# A minibinder for a bacterial SCO family protein

The binder covers a stretch of exposed β-strands and loops on its target, an SCO family protein from Pseudomonadota. The surface mixes hydrophobic side chains with accessible backbone groups and is bordered by charged residues. All structures and effects on binding described here are inferred by computation, and none has been observed.

Target sequence: MTSQDNQPVNLADYRGKVVAVTFIYASCTDTCPILTALMVKVQQDLGSAFGSKIDFISITVDPERGTPDVLRQYAENFDLDLSGWAFLTGSPAAIHDVTQRYGVFVRKTATGDVDHTFLTSLIDANGSMRVQYLGYGFDPDEFRSDLLGLADE

Starting binder, 68 residues: RIIVTPEKMDALIAELKKSMTPNKAKIRWESPNIIELRLNDGNWIPVQAEDGELMLEFVQRFAYAVSQ

Modelled complex:
């Protein structure tokens, strides 16, 4: 996959860190911004653990419209730290493979909007999926606590 | 304890969705075919499937249903 800075990114490269993986699309106006803002709050609350022990990954479910520049613009709409947070795109085949592995369905609606599963996955330092939050209304303090707990294993 | 089978999947998902408020559920993975599921702020409920493929299908469909 390719980051918002046009750099190649492989999820296997995150071994040794706890990773929160979520799925977005750049034209999402309500629910994706709510989830991203929650993650920004958690990023700030993690302090020095963020970017060292814990990284965030947001993956576009619509790679044909979600180019690196589009994802960079999406990220720039938030006050966030990109040093430990990658916004990823890739080929349609690569995105399909990763959505299947994480249990994310993607559906294009009749109006051209993208409907997809809201799923945030916590991956431990060994690359094992440990926790999944369904939806976007989960507690940021619980999210932070789970990340720190996995990081301290 | 909840047992996931191919025959019961649609009914199980519909029943679980009725028991929750929108967009708030959590999963802890114990193994590829065993999870714990929490609806809202309720208790953890063990869920088991015959294999990991069936469990992944359940999680995919349930997560999509609660994202609506």
């Amino acid at each position: 996959m390719t980051s918002q800075d046009n750099q190649p990114v492989n999820l296997a490269d995150y071994r040794g860190k706890v990773v929160a993986v979520t799925f977005i699309y750049a034209s999402c106006t309500d629910t994706c911004p709510i989830l991203t803002a929650l993650m920004v709050k958690v990023q700030q609350d993690l302090g020095s653990a963020f970017g060292s022990k814990i990284d965030f990954i947001s993956i576009t479910v619509d790679p044909e419209r979600g180019t690196p520049d589009v994802l960079r613009q999406y990220a720039e709409n938030f006050d966030l730290d990109l040093s430990g947070w990658a916004f990823l795109t890739g080929s349609p085949a690569a995105i399909h493979d990763v959505t299947q592995r994480y249990g994310v369905f993607v559906r294009k609606t009749a109006t051209g909007d993208v409907d997809h599963t809201f799923l945030t996955s916590l991956i431990d330092a060994n690359g094992s999926m440990r926790v999944q939050y369904l939806g976007y209304g989960f507690d940021p303090d619980e999210f932070r606590s789970d990340l720190l707990g996995l990081a301290d294993e | 304890r909840i047992i996931v089978t191919p025959e019961k999947m649609d009914a199980l998902i519909a029943e679980l969705k009725k028991s929750m408020t929108p967009n708030k559920a959590k999963i802890r993975w114990e193994s590829p075919n065993i999870i714990e599921l929490r609806l809202n702020d309720g208790n953890w409920i063990p869920v088991q499937a015959e294999d990991g493929e069936l469990m992944l299908e359940f999680v995919q469909r349930f997560a999509y249903a609660v994202s609506q």

Each candidate makes replacements in the parent sequence, the best binder so far, and is compared with it.

## The second helix and the paired strand

Q: Binder Ser67, in the second helix, hydrogen-bonds to the backbone of target Phe118. True or false: with Ser67Glu, predicted binding falls below the parent's.

A: False; it improves, and Glu67 is kept. Glutamate preserves the hydrogen bond and also lies against target Thr117 and Phe118, so its extra reach probably helps.

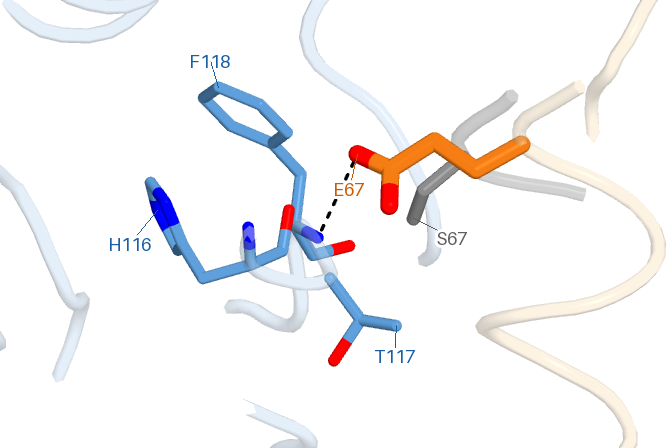
Ser67Glu beside target His116, Thr117 and Phe118, with the old side chain gray, the new one orange and target residues blue. These views use one predicted model apiece and draw its polar contacts as dashes; the description keeps to bonds found in a majority of the models.

Q: Neighboring binder Val66 rests on target Leu134. What does Val66Ile do to the modelled strength of the complex?

A: Nothing notable, so valine stays. Isoleucine meets the same leucine, and its added carbon finds no new partner.

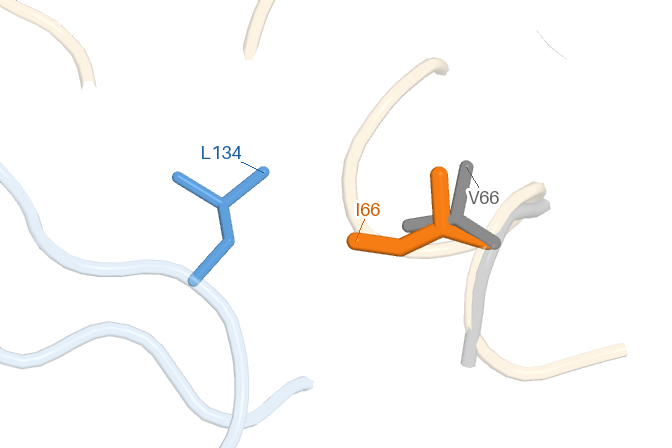
Val66Ile with target Leu134.

Q: Binder Lys26, on the first strand, lies along target Val131 and Tyr133 and forms salt bridges with Glu142 and Asp146. Would Lys26Tyr be expected to raise or lower binding?

A: Lower it, most likely, and lysine remains. Tyrosine contacts target Tyr133, Phe138 and Glu142 and hydrogen-bonds to the Asp139 backbone, while binder Arg28 pairs with target Asp146. These gains apparently cannot replace a positive charge between two acids.

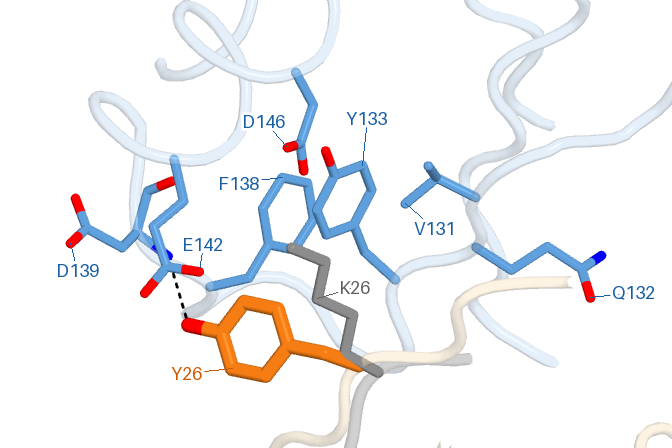
Lys26Tyr among target Val131, Tyr133, Phe138, Asp139, Glu142 and Asp146.

Q: Binder Gln60, in the second helix, touches target Gly103 and Phe105 and hydrogen-bonds to Gln100 and the Val104 backbone. True or false: Gln60Glu weakens predicted binding.

A: False; it strengthens it, and Glu60 joins the parent sequence. Glutamate still touches Gly103 and Phe105 but loses the hydrogen bonds, so the contacts do not explain the gain.

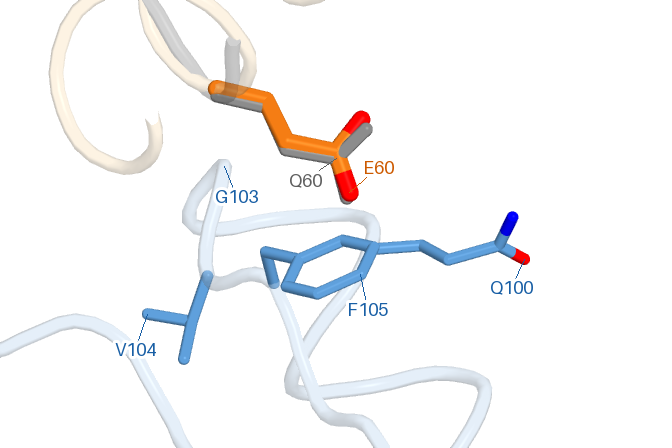
Gln60Glu near target Gln100, Gly103, Val104 and Phe105.

Q: Binder Trp29, on the first strand, covers target Met129, Arg130 and Gln132, hydrogen-bonding to Gln132 and, backbone to backbone, to Arg130. What does Trp29Tyr do to the complex's computed strength?

A: Little, and tryptophan stays. Tyrosine reproduces these interactions, suggesting that either polar aromatic ring can serve.

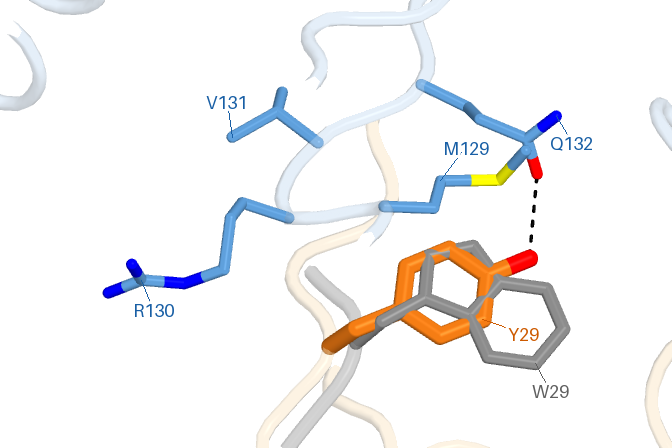
Trp29Tyr with target Met129, Arg130, Val131 and Gln132.

## Around the central contact surface

Q: Binder Asn23, in a loop, currently has no stable partner, while Glu60 meets target Gly103 and Phe105. Should Asn23Asp/Glu60Val raise or lower binding?

A: The prediction is lower, and both are dropped. Asp23 only grazes target Leu134, and Val60 keeps Gly103 but misses Phe105. The short valine is a plausible cause, although the pair does not isolate it.

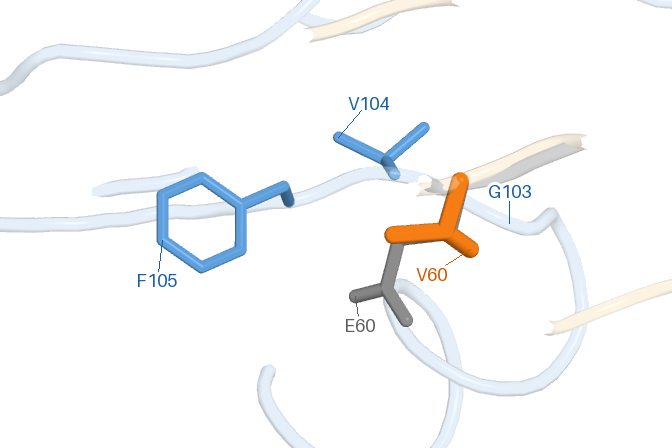
Glu60Val beside target Gly103, Val104 and Phe105.

Q: Binder Ile27, on the first strand, pairs its backbone with target Gln132 and leans its side chain against that residue. True or false: with Ile27Val, the binder is predicted to bind less well.

A: True, by a large margin, so isoleucine stays. The backbone pairing survives, but the side-chain contact disappears, and binder Phe62 takes over from Val66 against target Leu134. Losing one carbon may disturb how strand and helix fit together.

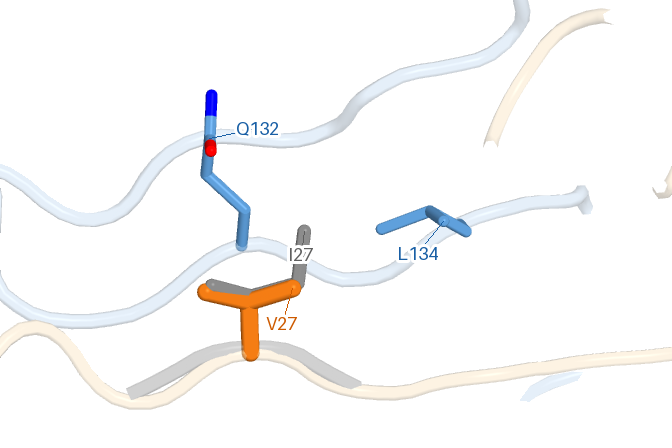
Ile27Val with target Gln132 and Leu134.

Q: Binder Leu56, in the second helix, sits against target Arg101 and Gly103. What does Leu56Arg do to the modelled complex?

A: It weakens it, and leucine is retained. Arginine finds no lasting contact, perhaps because its positive charge is unwelcome beside Arg101.

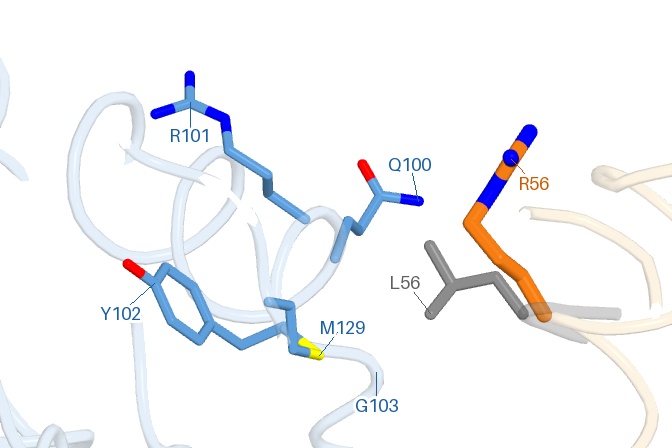
Leu56Arg near target Gln100, Arg101, Tyr102, Gly103 and Met129.

Q: Binder Ile27 adjoins target Gln132, and binder Arg38, on the second strand, forms a salt bridge with target Glu142. Would Ile27Leu/Arg38Lys be expected to raise or lower binding?

A: Lower it, most likely, so neither is adopted. Both new residues keep their partners, though binder Trp29 no longer nestles against Gln132. Exact shape may matter even when the chemistry is conserved, but either replacement could be responsible.

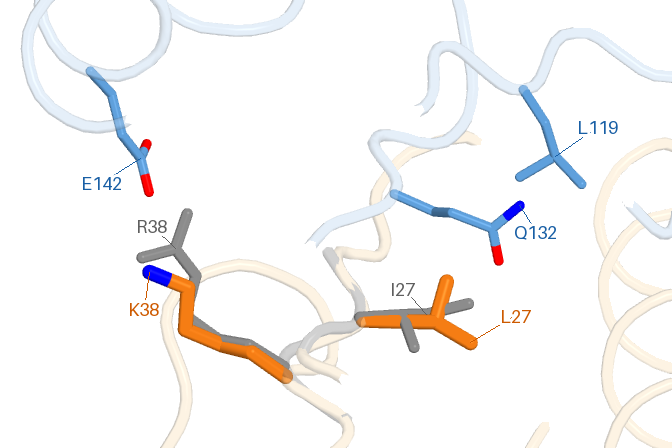
Ile27Leu/Arg38Lys with target Leu119, Gln132 and Glu142.

Q: Binder Ala63, in the second helix, touches target Thr117 and Leu119, while Glu67 holds target Thr117 and Phe118. True or false: Ala63Phe/Glu67Arg reduces predicted binding.

A: True, and sharply; the parent stands. Phe63 reaches target Leu119, Gln132 and Leu134, while binder Ile27 and Trp29 lose their packing against Gln132. Arg67 abandons Phe118 for Phe105, close to the like-charged target Arg107. Crowding, repulsion or both could account for the drop.

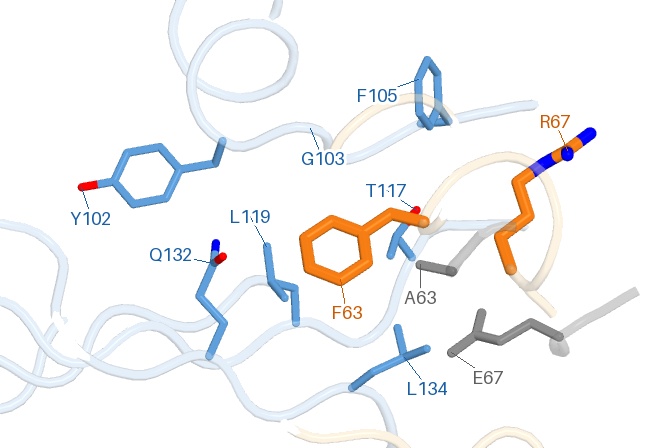
Ala63Phe/Glu67Arg with target Phe105, Thr117, Leu119, Gln132 and Leu134.

## The loops and the rim of the interface

Q: Binder loop residues Met20 and Asn23 make no persistent contact with the target. What does Met20Phe/Asn23Asp do to the complex's predicted strength?

A: It strengthens it, and both are carried forward. Neither new residue holds the target, so the contacts offer no explanation. An effect on the loop's own shape is possible.

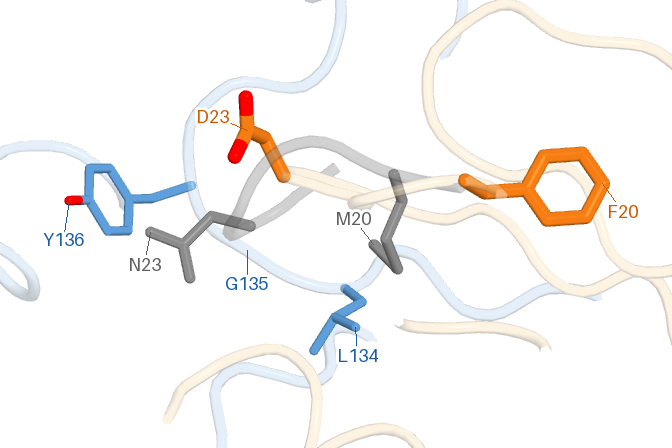
Met20Phe/Asn23Asp near target Leu134, Gly135 and Tyr136.

Q: Arg1, at the binder's amino terminus, lies away from the target. Would Arg1Met be expected to raise or lower binding?

A: Neither; binding is likely unchanged, and arginine stays. Methionine is equally out of contact.

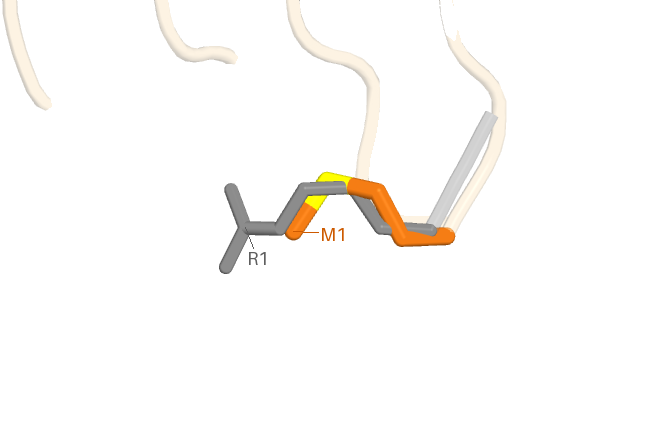
Arg1Met, with no target residue close enough to draw.

Q: Binder Glu50, in a loop, is also clear of the target. True or false: with Glu50Lys, predicted binding no longer matches the parent's.

A: True; it is much weaker, and glutamate remains. Lysine touches no target residue either, although binder Trp29 loses its packing against target Gln132. The contacts hardly explain so large a loss; reversing the charge may unsettle the binder itself.

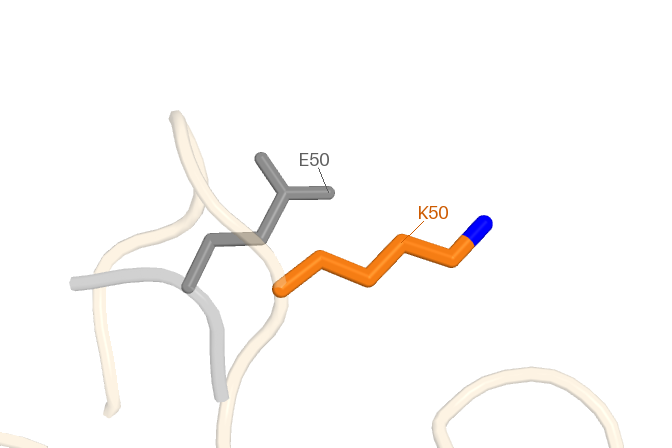
Glu50Lys, with no target residue near enough to show.

Q: Binder Glu60 lies over target Gly103 and Phe105. What does Glu60Tyr do to the computed strength of the complex?

A: It weakens it greatly, so Glu60 stays. Tyrosine touches the same residues, but binder Ala63 and Tyr64 come away from target Thr117, and binder Trp29 loosens from target Gln132. The ring may shift the helix. Since glutamate also beats the similarly sized glutamine, charge may count as well.

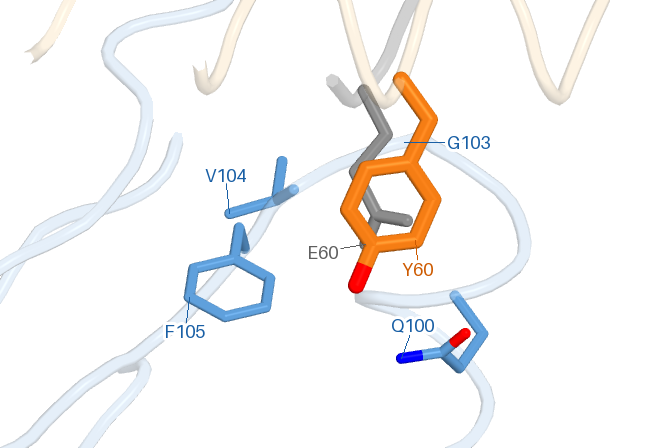
Glu60Tyr near target Gln100, Gly103, Val104 and Phe105.

Q: Binder Asp23 in the loop and Leu39 on the second strand both lack a regular target partner. Should Asp23Asn/Leu39Asp raise or lower binding?

A: The prediction is higher, and both enter the parent sequence. The restored Asn23 pairs backbone to backbone with target Leu134 and hydrogen-bonds to the backbones of Tyr136 and Gly137. Binder Ile27 reaches target Leu134, and binder Glu67 bonds to the target's Gly135 backbone. Asp39 makes no contact, but Asn23 lacked these bonds in earlier parents, so Asp39 or Phe20 may help position the loop.

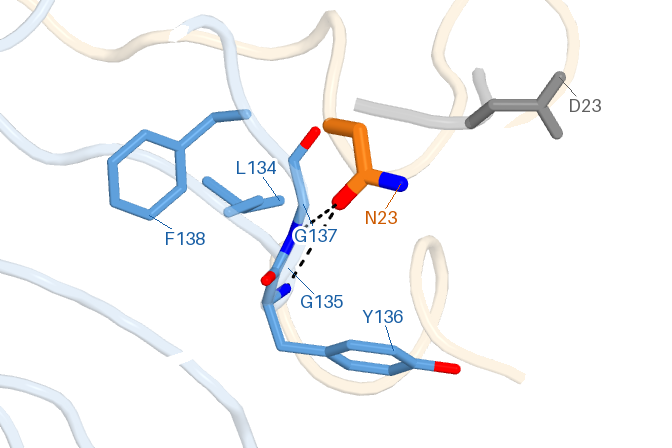
Asp23Asn with target Leu134, Gly135, Tyr136, Gly137 and Phe138, the old binder laid onto the new pose.

Q: Binder Tyr64, in the second helix, rests on target Phe105 and Thr117, while Glu67 bonds to the target backbone at Phe118 and Gly135. True or false: Tyr64Phe/Glu67Gln lowers predicted binding.

A: False; it is about equal, and the parent is unchanged. Phe64 keeps tyrosine's partners and adds target Arg107, while Gln67 bonds to the target backbone at His116 and Phe118. Binder Ile27 and Ala63 lose target Leu134, so gains and losses may cancel.

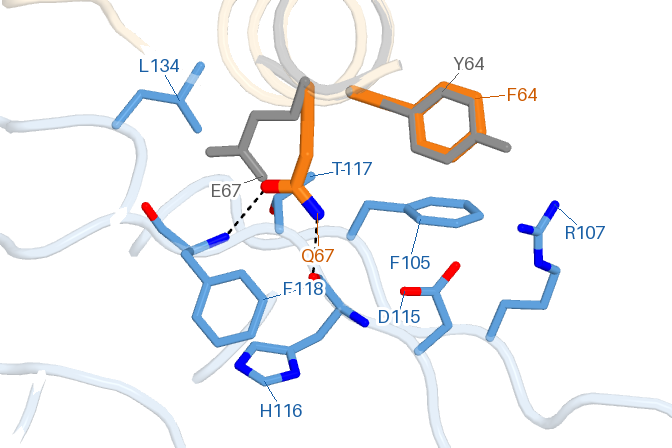
Tyr64Phe/Glu67Gln with target Phe105, Arg107, His116, Thr117, Phe118 and Leu134.

## The interface as a whole

The best design carries Met20Phe/Leu39Asp/Gln60Glu/Ser67Glu. It is predicted to bind far better than the starting binder, with a confidently modelled interface.

Final sequence: RIIVTPEKMDALIAELKKSFTPNKAKIRWESPNIIELRDNDGNWIPVQAEDGELMLEFVERFAYAVEQ

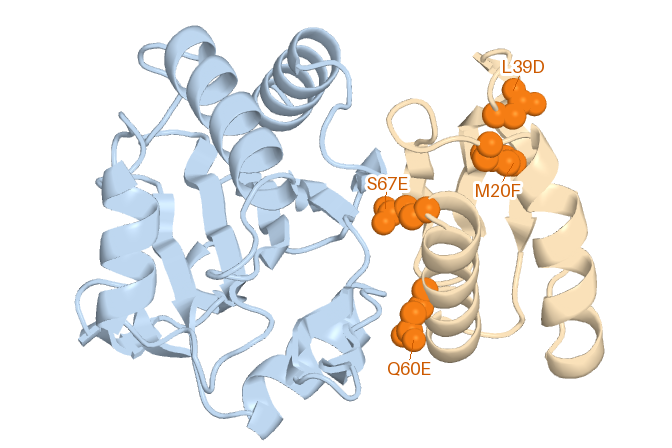
The final complex, target pale blue and binder pale orange, with side chains that differ from the start as orange spheres.

The predictions favor a binder that pairs its backbone with target Arg130, Gln132 and Leu134, here through Trp29, Ile27, Ala25 and Asn23. Along that strand, they favor isoleucine at 27, tryptophan or tyrosine at 29, and lysine at 26 facing the target's Glu142 and Asp146. Binder Arg38 adds a salt bridge to Glu142.

On the helix, the favored arrangement puts leucine at 56 against target Arg101, glutamate at 60 over Gly103 and Phe105, and an aromatic ring at 64 against Phe105 and Thr117. Binder Ala63 and a valine or isoleucine at 66 meet target Leu134, while glutamate at 67, or perhaps glutamine, reaches the target's Phe118 backbone.

The predictions argue against valine at 27, tyrosine at 26 or 60, arginine at 56, and phenylalanine at 63 combined with arginine at 67. They also favor keeping Glu50, Phe20 and Asp39, although none holds the target and the last two were introduced only alongside other replacements.